Our target was a bacterial acetyltransferase, or possibly one domain of it. The site brought together its N-terminus, a short helix with the loop that follows, and a stretch of loops and helices nearer the C-terminus.

The target sequence: MFMKDKRSGNLIRVDELSKLASPHETSVAGHRQAGEEEQDREAFDKSDLTFPSGEALPRCWVDASYQLRQRTG

The starting design, a 91-residue minibinder: GRKLKAIRVRREKDGATMTAIVPEKNYEILKKYKDYPIVGAVYREGGYVYLVLNINLPDGEVIVIQARVIKEPEELRYSDPFDVEIEEIEQ

Co-folded model of the target and the binder:
């Protein structure tokens, strides 16, 4: 699964979706694609990641207090 | 694992439904926890549409399940999270 590091524009091959999608994980392991080479495994802060399109991660993946069932009060 | 199961998922805000498949082990997890709050988000990769389900447990734990969407409503919009109900768990 590929994400993008918004600072560099590099694609990141993410190892585990469960950590990427869990709001309790602030980072995820992956492999940077730099210079047409895949780099060694490292940790990435999710605040630096977007989808390859540039779209932000869903709030339910990054905010443990996020609750859609509480509609606008 | 090796056996895939179909689930039917309803987006609560408008009633739109989709059919997705999961490994049998994940199907059993959904069956066990389907009455807890579940938030879905979809993404597209490699020509496929995926549904990621976050099951919110009372102690604050979140279980993450990935499903592959095989029947989507005509007007499914991607990217925004939505509350879901697992409507039908079969086969």
């Amino acid at each position: 699964m590929f994400m993008k590091d918004k600072r560099s524009g590099n694609l990141i091959r993410v190892d585990e979706l469960s950590k990427l999608a869990s709001p309790h994980e602030t980072s995820v392991a992956g492999h940077r694609q730099a210079g047409e080479e895949e780099q060694d495994r490292e940790a990435f802060d999710k605040s630096d990641l977007t989808f390859p399109s540039g779209e932000a991660l869903p709030r339910c993946w990054v905010d443990a207090s996020y609750q859609l069932r509480q509609r606008t009060g | 694992g090796r056996k895939l199961k179909a689930i039917r998922v309803r987006r609560e805000k408008d009633g739109a439904t989709m059919t997705a498949i999961v490994p049998e082990k994940n199907y059993e997890i959904l069956k066990k926890y389907k009455d807890y709050p579940i938030v879905g988000a979809v993404y597209r990769e490699g020509g496929y549409v995926y549904l990621v389900l976050n099951i919110n447990l009372p102690d604050g734990e979140v279980i993450v399940i990935q499903a592959r969407v095989i029947k989507e409503p005509e007007e499914l919009r991607y990217s925004d999270p939505f509350d879901v109900e697992i409507e039908e768990i079969e086969q």

All structures and changes in binding were computed, and none was measured. At the start, the binder's third, fourth and fifth strands lay against the target from Met1 and Leu17 across to Cys60 and Trp61, with a binder loop beside target Pro58. Each step mutated the current lead, our best design up to then.

We began with E45I and F82R. Binder Glu45 rested against target Met1 and hydrogen-bonded to the backbone of Phe2, while Phe82 had no steady partner. The variant was predicted to bind less strongly than the current lead. Ile45 only grazed target Phe2 and Pro52, and Arg82 made no lasting contact. An isoleucine side chain cannot hydrogen-bond, a plausible cause, though either mutation could have contributed.

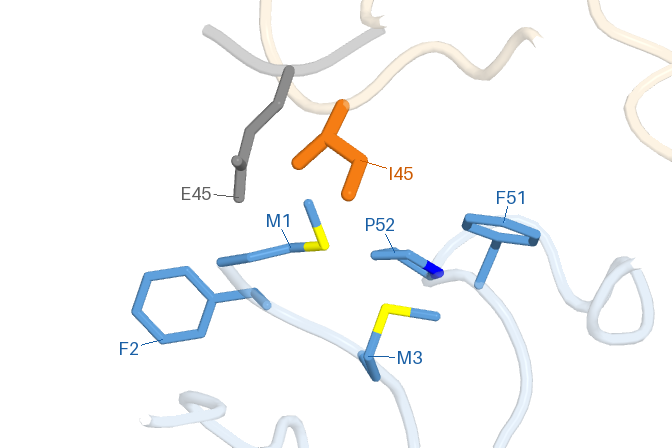
E45I near target Met1, Phe2 and Pro52, with the old side chain gray, the new one orange and target residues blue. Only one of the repeated predictions is pictured each time, with dashes for its possible hydrogen bonds; the text counts only contacts that most of the models share.

Next came P37I and V62I. Binder Pro37 had no steady contact, and Val62 lay against target Pro23. The variant seemed, by prediction, to bind about as strongly as the current lead. Ile37 stayed unengaged, while Ile62 kept Pro23 and reached His24. There was apparently room for another carbon, but little reward.

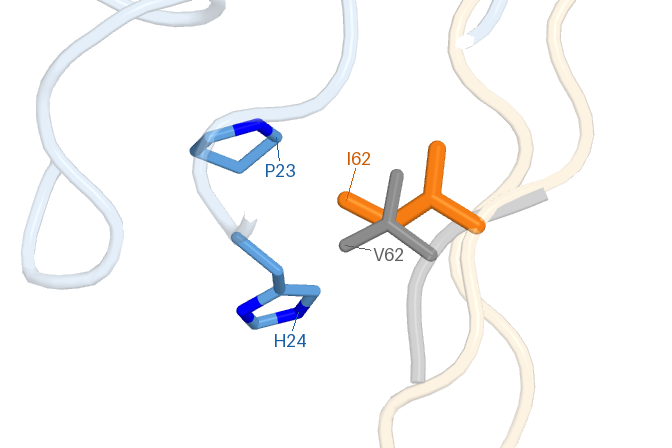
V62I beside target Pro23 and His24.

V39R and V62E changed the binder valines that touched target Cys60 and Pro23, respectively. The predicted effect on binding was strongly unfavorable. The variant could not be placed reliably on the target. Putting charges at two small nonpolar contacts probably made them costly to bury, though we could not divide the blame.

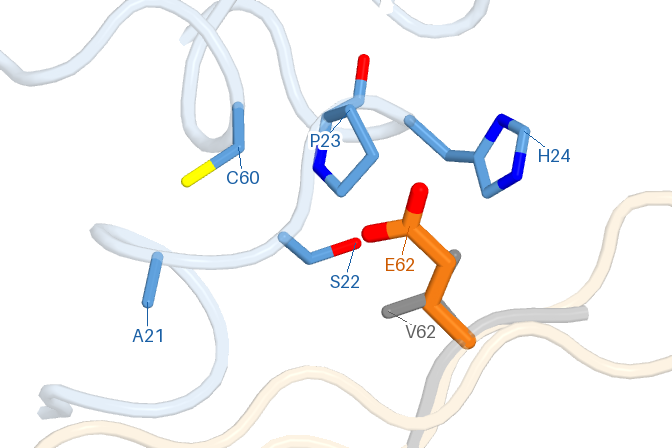
V62E laid onto the earlier design's pose, near target Ala21, Pro23 and His24.

With V64M we modified a binder residue that sat against Ser18 and Ala21 on the target's short helix, and the computed affinity fell. Met64 touched Leu17 and Ser18 but no longer Ala21, and binder Val52 lost its contact with Leu17. The longer side chain seems to have upset a close fit.

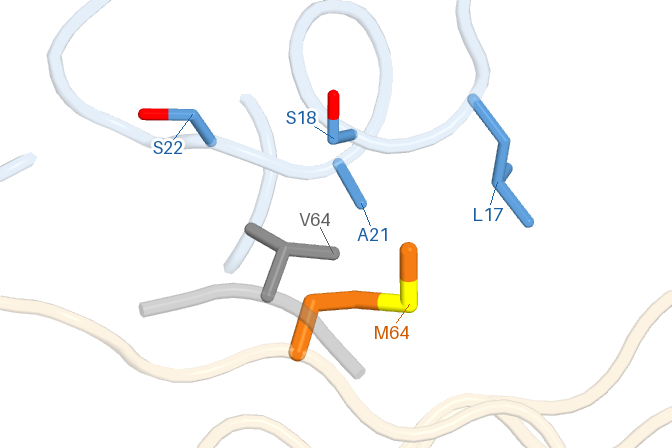
V64M against target Leu17, Ser18 and Ala21.

E61K and V62I paired binder Glu61, which had no steady partner, with the valine on target Pro23. Relative to the current lead, the pair was predicted to be neutral. Ile62 again added His24, and Lys61 engaged nothing, which may explain why the charge reversal was tolerated.

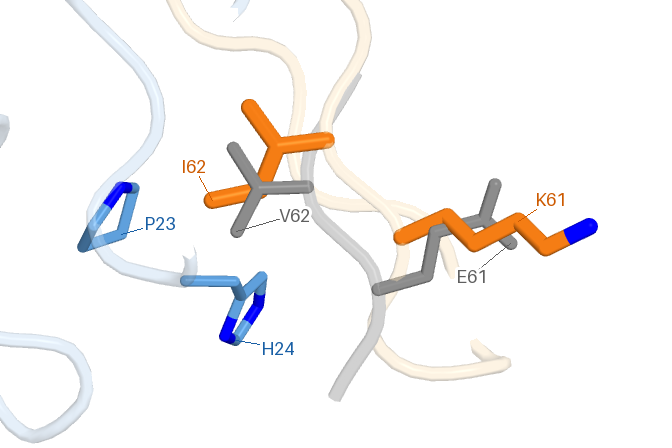
V62I and E61K near target Pro23 and His24.

V52W and V62M enlarged binder Val52, which touched target Leu17 and Trp61, and Val62, on Pro23. In our computations, they weakened binding greatly. No dependable arrangement of the complex emerged. A tryptophan may simply not fit between Leu17 and Trp61, although the methionine could have played a part.

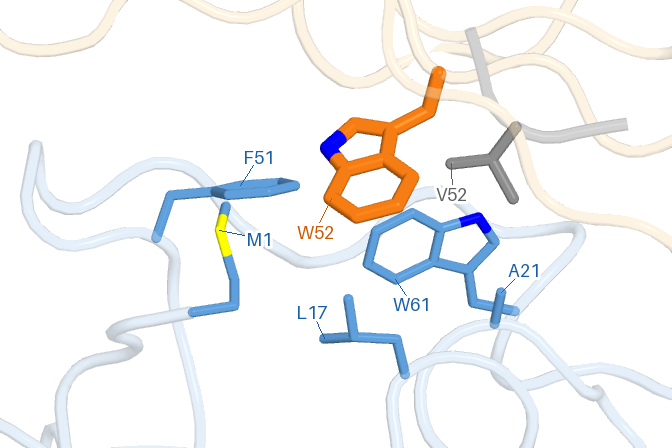
V52W among target Leu17, Ala21 and Trp61.

We then assessed D83N, at a position on the binder's sixth strand with no steady target contact. The variant was predicted to bind about as strongly as the current lead. Asn83 reached target Leu68 and Arg69, but a small polar amide presumably gained little there.

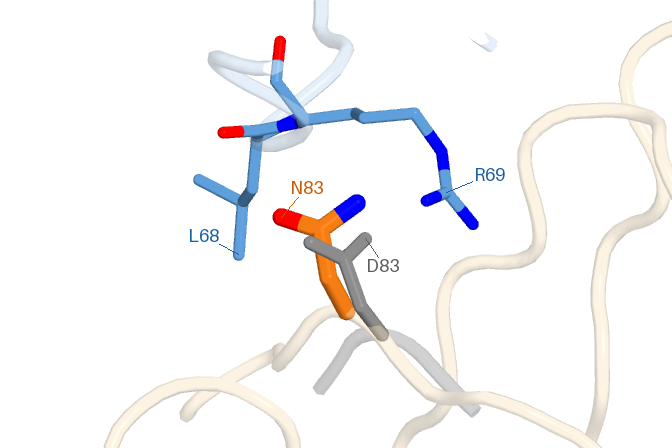
D83N beside target Leu68 and Arg69.

V84D changed the neighboring binder residue, also without a steady partner. In the model, this variant appeared to bind less strongly than the current lead. Asp84 formed a salt bridge with target Arg71 and binder Tyr78 met Phe51, but binder Pro81 lost Pro58 and Cys60. An exposed salt bridge probably could not repay that lost nonpolar contact.

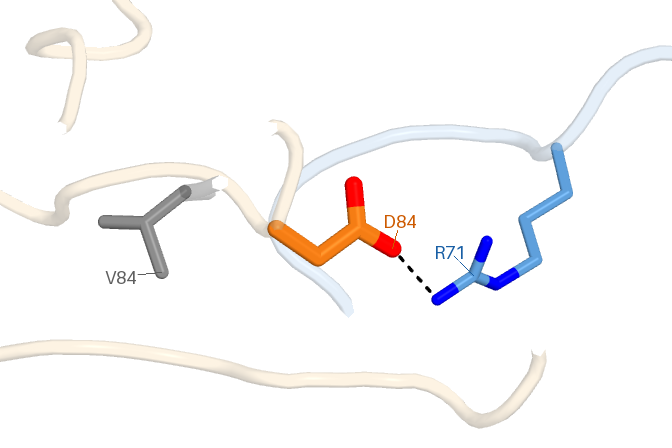
V84D near target Arg71.

I38T and V39S made two adjacent binder residues polar. Ile38 had no steady contact, and Val39 touched target Cys60. The predicted effect on binding was essentially nil. Thr38 stayed unengaged, while Ser39 kept Cys60, added Tyr66 and hydrogen-bonded to Gln67. That bond may only have offset the cost of taking a hydroxyl out of water.

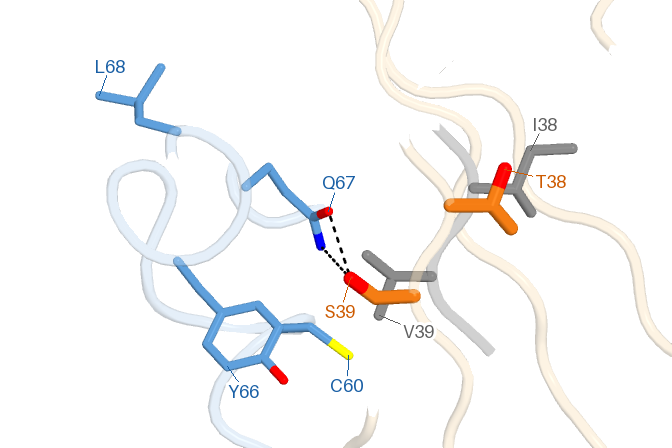
V39S and I38T near target Cys60, Tyr66 and Gln67.

S79A and E88L followed. Binder Ser79, in a loop, only brushed target Glu55 and Pro58, and Glu88 had no steady partner. The computed affinity rose, and this variant became the current lead. Ala79 settled against target Phe51, while Leu88 stayed clear. A methyl group likely suited the aromatic ring better than a hydroxyl, though neither mutation was tested alone.

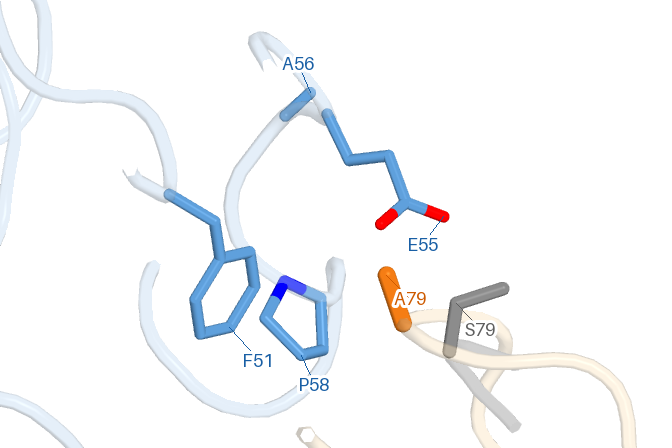
S79A among target Phe51, Glu55 and Pro58.

In that design, binder Val39 touched target Cys60, Tyr66 and Gln67, and Ala41 touched Pro58. V39A with A41I was predicted to be neutral for binding, so the current lead stayed. Ile41 spread across Pro58, Cys60 and Trp61, while Ala39 only skimmed Cys60. A gain at one position may have canceled a loss at the other.

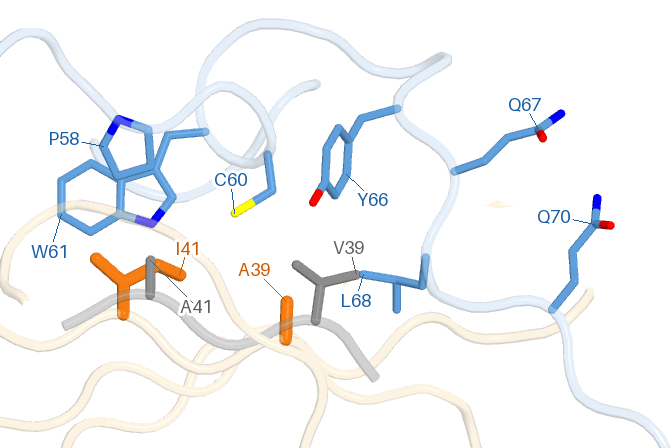
A41I and V39A near target Pro58, Cys60 and Trp61.

The next step combined N56E and D83P. Binder Asn56 leaned on target Gln67 and hydrogen-bonded to it, and Asp83 grazed Gln70. The pair was predicted to weaken binding. Glu56 still touched Gln67 but without the bond, Pro83 only brushed Arg69 and Gln70, and binder Ala79 lost Phe51. Proline may have distorted the strand and shifted the nearby loop, but its effect was not isolated.

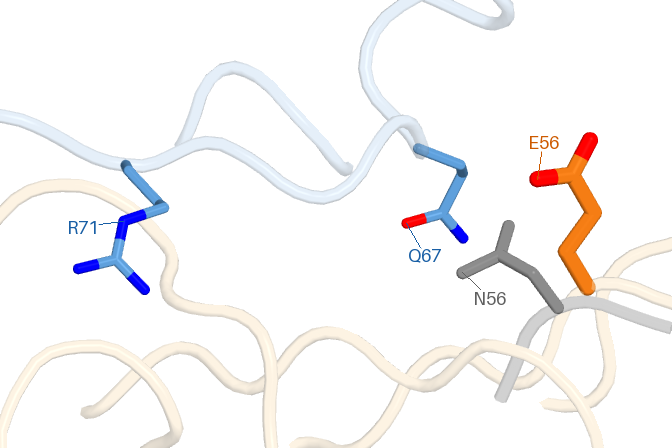
N56E near target Gln67 and Arg71.

We next assessed Y78I, at a binder loop residue in only faint contact with target Glu55. The variant was predicted to bind more strongly and became the current lead. Ile78 sat properly against Glu55, perhaps because a compact, branched side chain fitted better along the glutamate's carbons. Binder Val39 and Asn56 lost their contact and hydrogen bond, respectively, with Gln67, suggesting that neither interaction was essential.

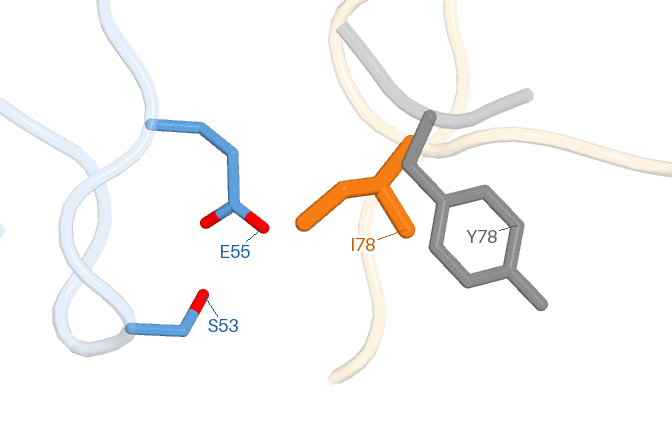
Y78I beside target Ser53 and Glu55.

E45I and G60E changed binder Glu45, still on target Met1 and Phe2, and Gly60, whose backbone hydrogen-bonded to target His24. By prediction, the variant bound far less strongly than the current lead. Ile45 held no steady contact, and Glu60 touched His24 without the backbone bond. Binder Ala79 gained Pro58, but losing both hydrogen bonds probably mattered more. Glycine may also have allowed a backbone shape that glutamate resists.

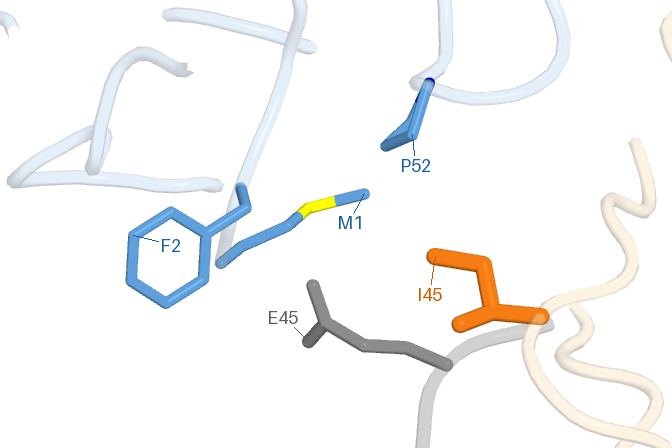
E45I near target Met1, Phe2 and Pro52.

V64N and P81V altered binder Val64, on target Ser18 and Ala21, and Pro81, then on Cys60 and Tyr66. Their computed effect was strongly unfavorable. The model found no trustworthy placement for the binder. A polar amide against the helix, a loop loosened without its proline, or both could have been responsible.

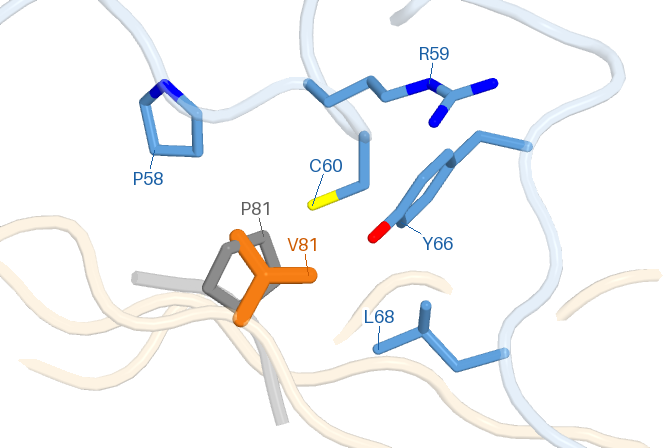
P81V near target Pro58, Cys60 and Tyr66.

With E45L alone, we modified the binder glutamate that held target Met1 and the Phe2 backbone, and the predicted affinity fell. Leu45 kept no steady contact, although binder Ala79 picked up Glu55. This isolated position 45, and suggested that a nonpolar side chain could not replace the glutamate's hydrogen bond.

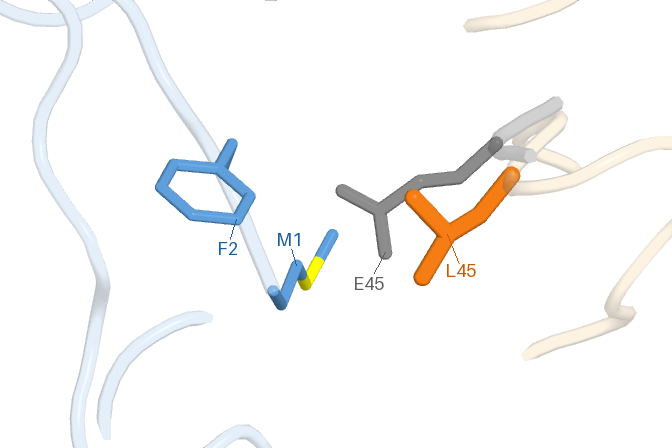
E45L beside target Met1 and Phe2.

E12Q and E45L joined that same change at the Met1 and Phe2 contact to one at binder Glu12, a loop residue without a steady partner. The pair was predicted to be detrimental relative to the current lead. Gln12 engaged nothing, Leu45 only skimmed Met1, and Ala79 again gained Glu55. The missing hydrogen bond remained the simplest explanation.

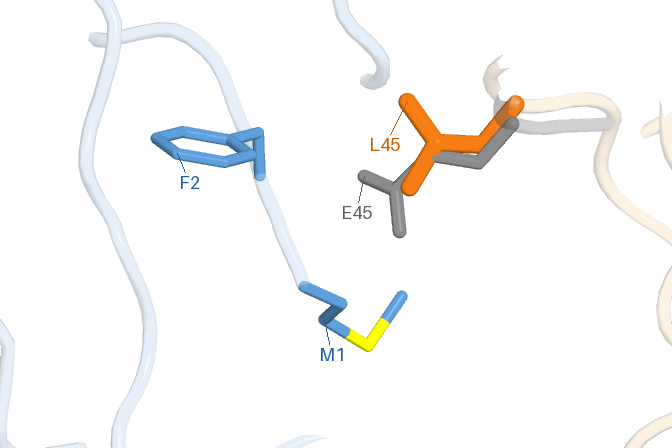
E45L near target Met1 and Phe2.

A41V and D83M changed binder Ala41, on target Pro58, and Asp83, which had no steady contact. They were predicted to strengthen binding, and the variant became the current lead. Val41 kept Pro58 and added Trp61, and Met83 lay against Leu68. Binder Ala79 gained Glu55, while Pro81 lost Cys60 and Tyr66. Covering more nonpolar surface probably helped, though neither mutation could be credited alone.

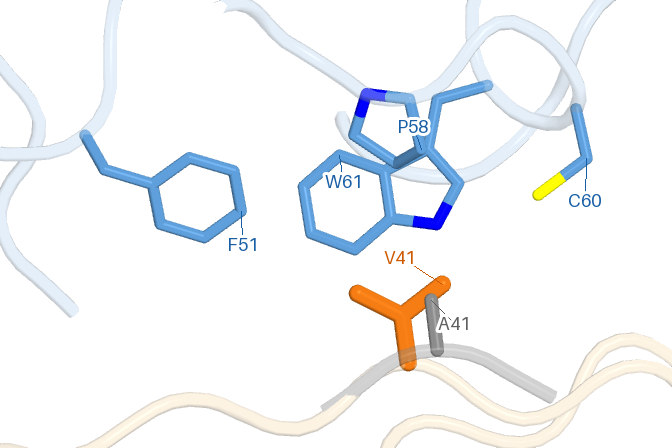
A41V among target Phe51, Pro58, Cys60 and Trp61.

We then assessed P81W, at the binder proline now resting on target Pro58. The variant was predicted to bind less strongly than the current lead. Trp81 touched Pro58 and Cys60, and binder Pro37 reached Leu68, so the contacts did not explain the loss. Proline's restraint on the loop may have mattered more than added bulk.

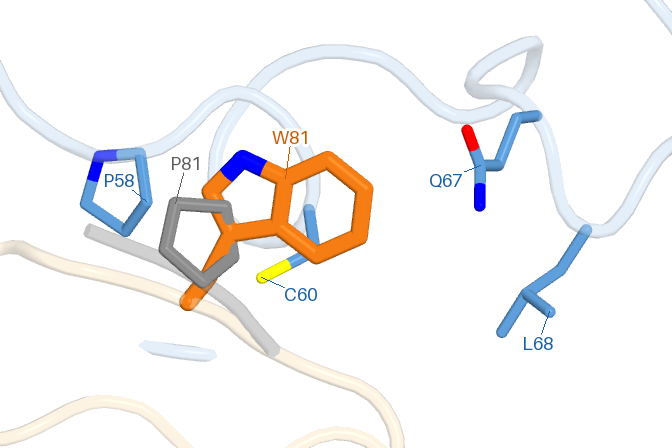
P81W near target Pro58, Cys60 and Leu68.

The best design overall therefore carried A41V, Y78I, S79A, D83M and E88L. It was predicted to bind far more strongly than the start, with a confidently modelled interface.

Its sequence: GRKLKAIRVRREKDGATMTAIVPEKNYEILKKYKDYPIVGVVYREGGYVYLVLNINLPDGEVIVIQARVIKEPEELRIADPFMVEIELIEQ

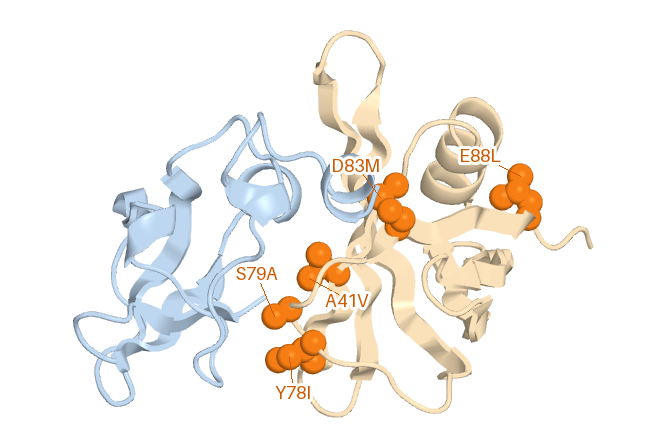
The final complex, with the target pale blue, the binder pale orange and the side chains that differ from the start as orange spheres.

So what did this target want? The predictions favored compact nonpolar side chains across the binder's sheet: Val41 on target Pro58 and Trp61, Val52 on Leu17 and Trp61, Val64 on Ser18 and Ala21, and valine or isoleucine at 62 on Pro23. Binder position 39, on Cys60, tolerated serine as well as valine. Alongside the sheet, they favored Ile78 on target Glu55, Ala79 on Phe51 and Glu55, Pro81 on Pro58, and Met83 on Leu68.

They also favored keeping the hydrogen bonds from binder Glu45 to the target Phe2 backbone and from the Gly60 backbone to His24. Binder Tyr43 on target Met1 and Phe51, Asn54 bonded to the Ala21 backbone, and Gln66 on Leu17 completed the interface but were never varied.

The predictions argued against nonpolar replacements for binder Glu45, methionine at 64, tryptophan at 81 and aspartate at 84. With less certainty, since these mutations came in pairs, they also disfavored charges at 39, 56, 60 and 62, great bulk at 52, a polar residue at 64 and proline at 83. Extra contacts alone did not ensure better predicted binding, and the gains came with moderately sized nonpolar residues that preserved the fit of the sheet.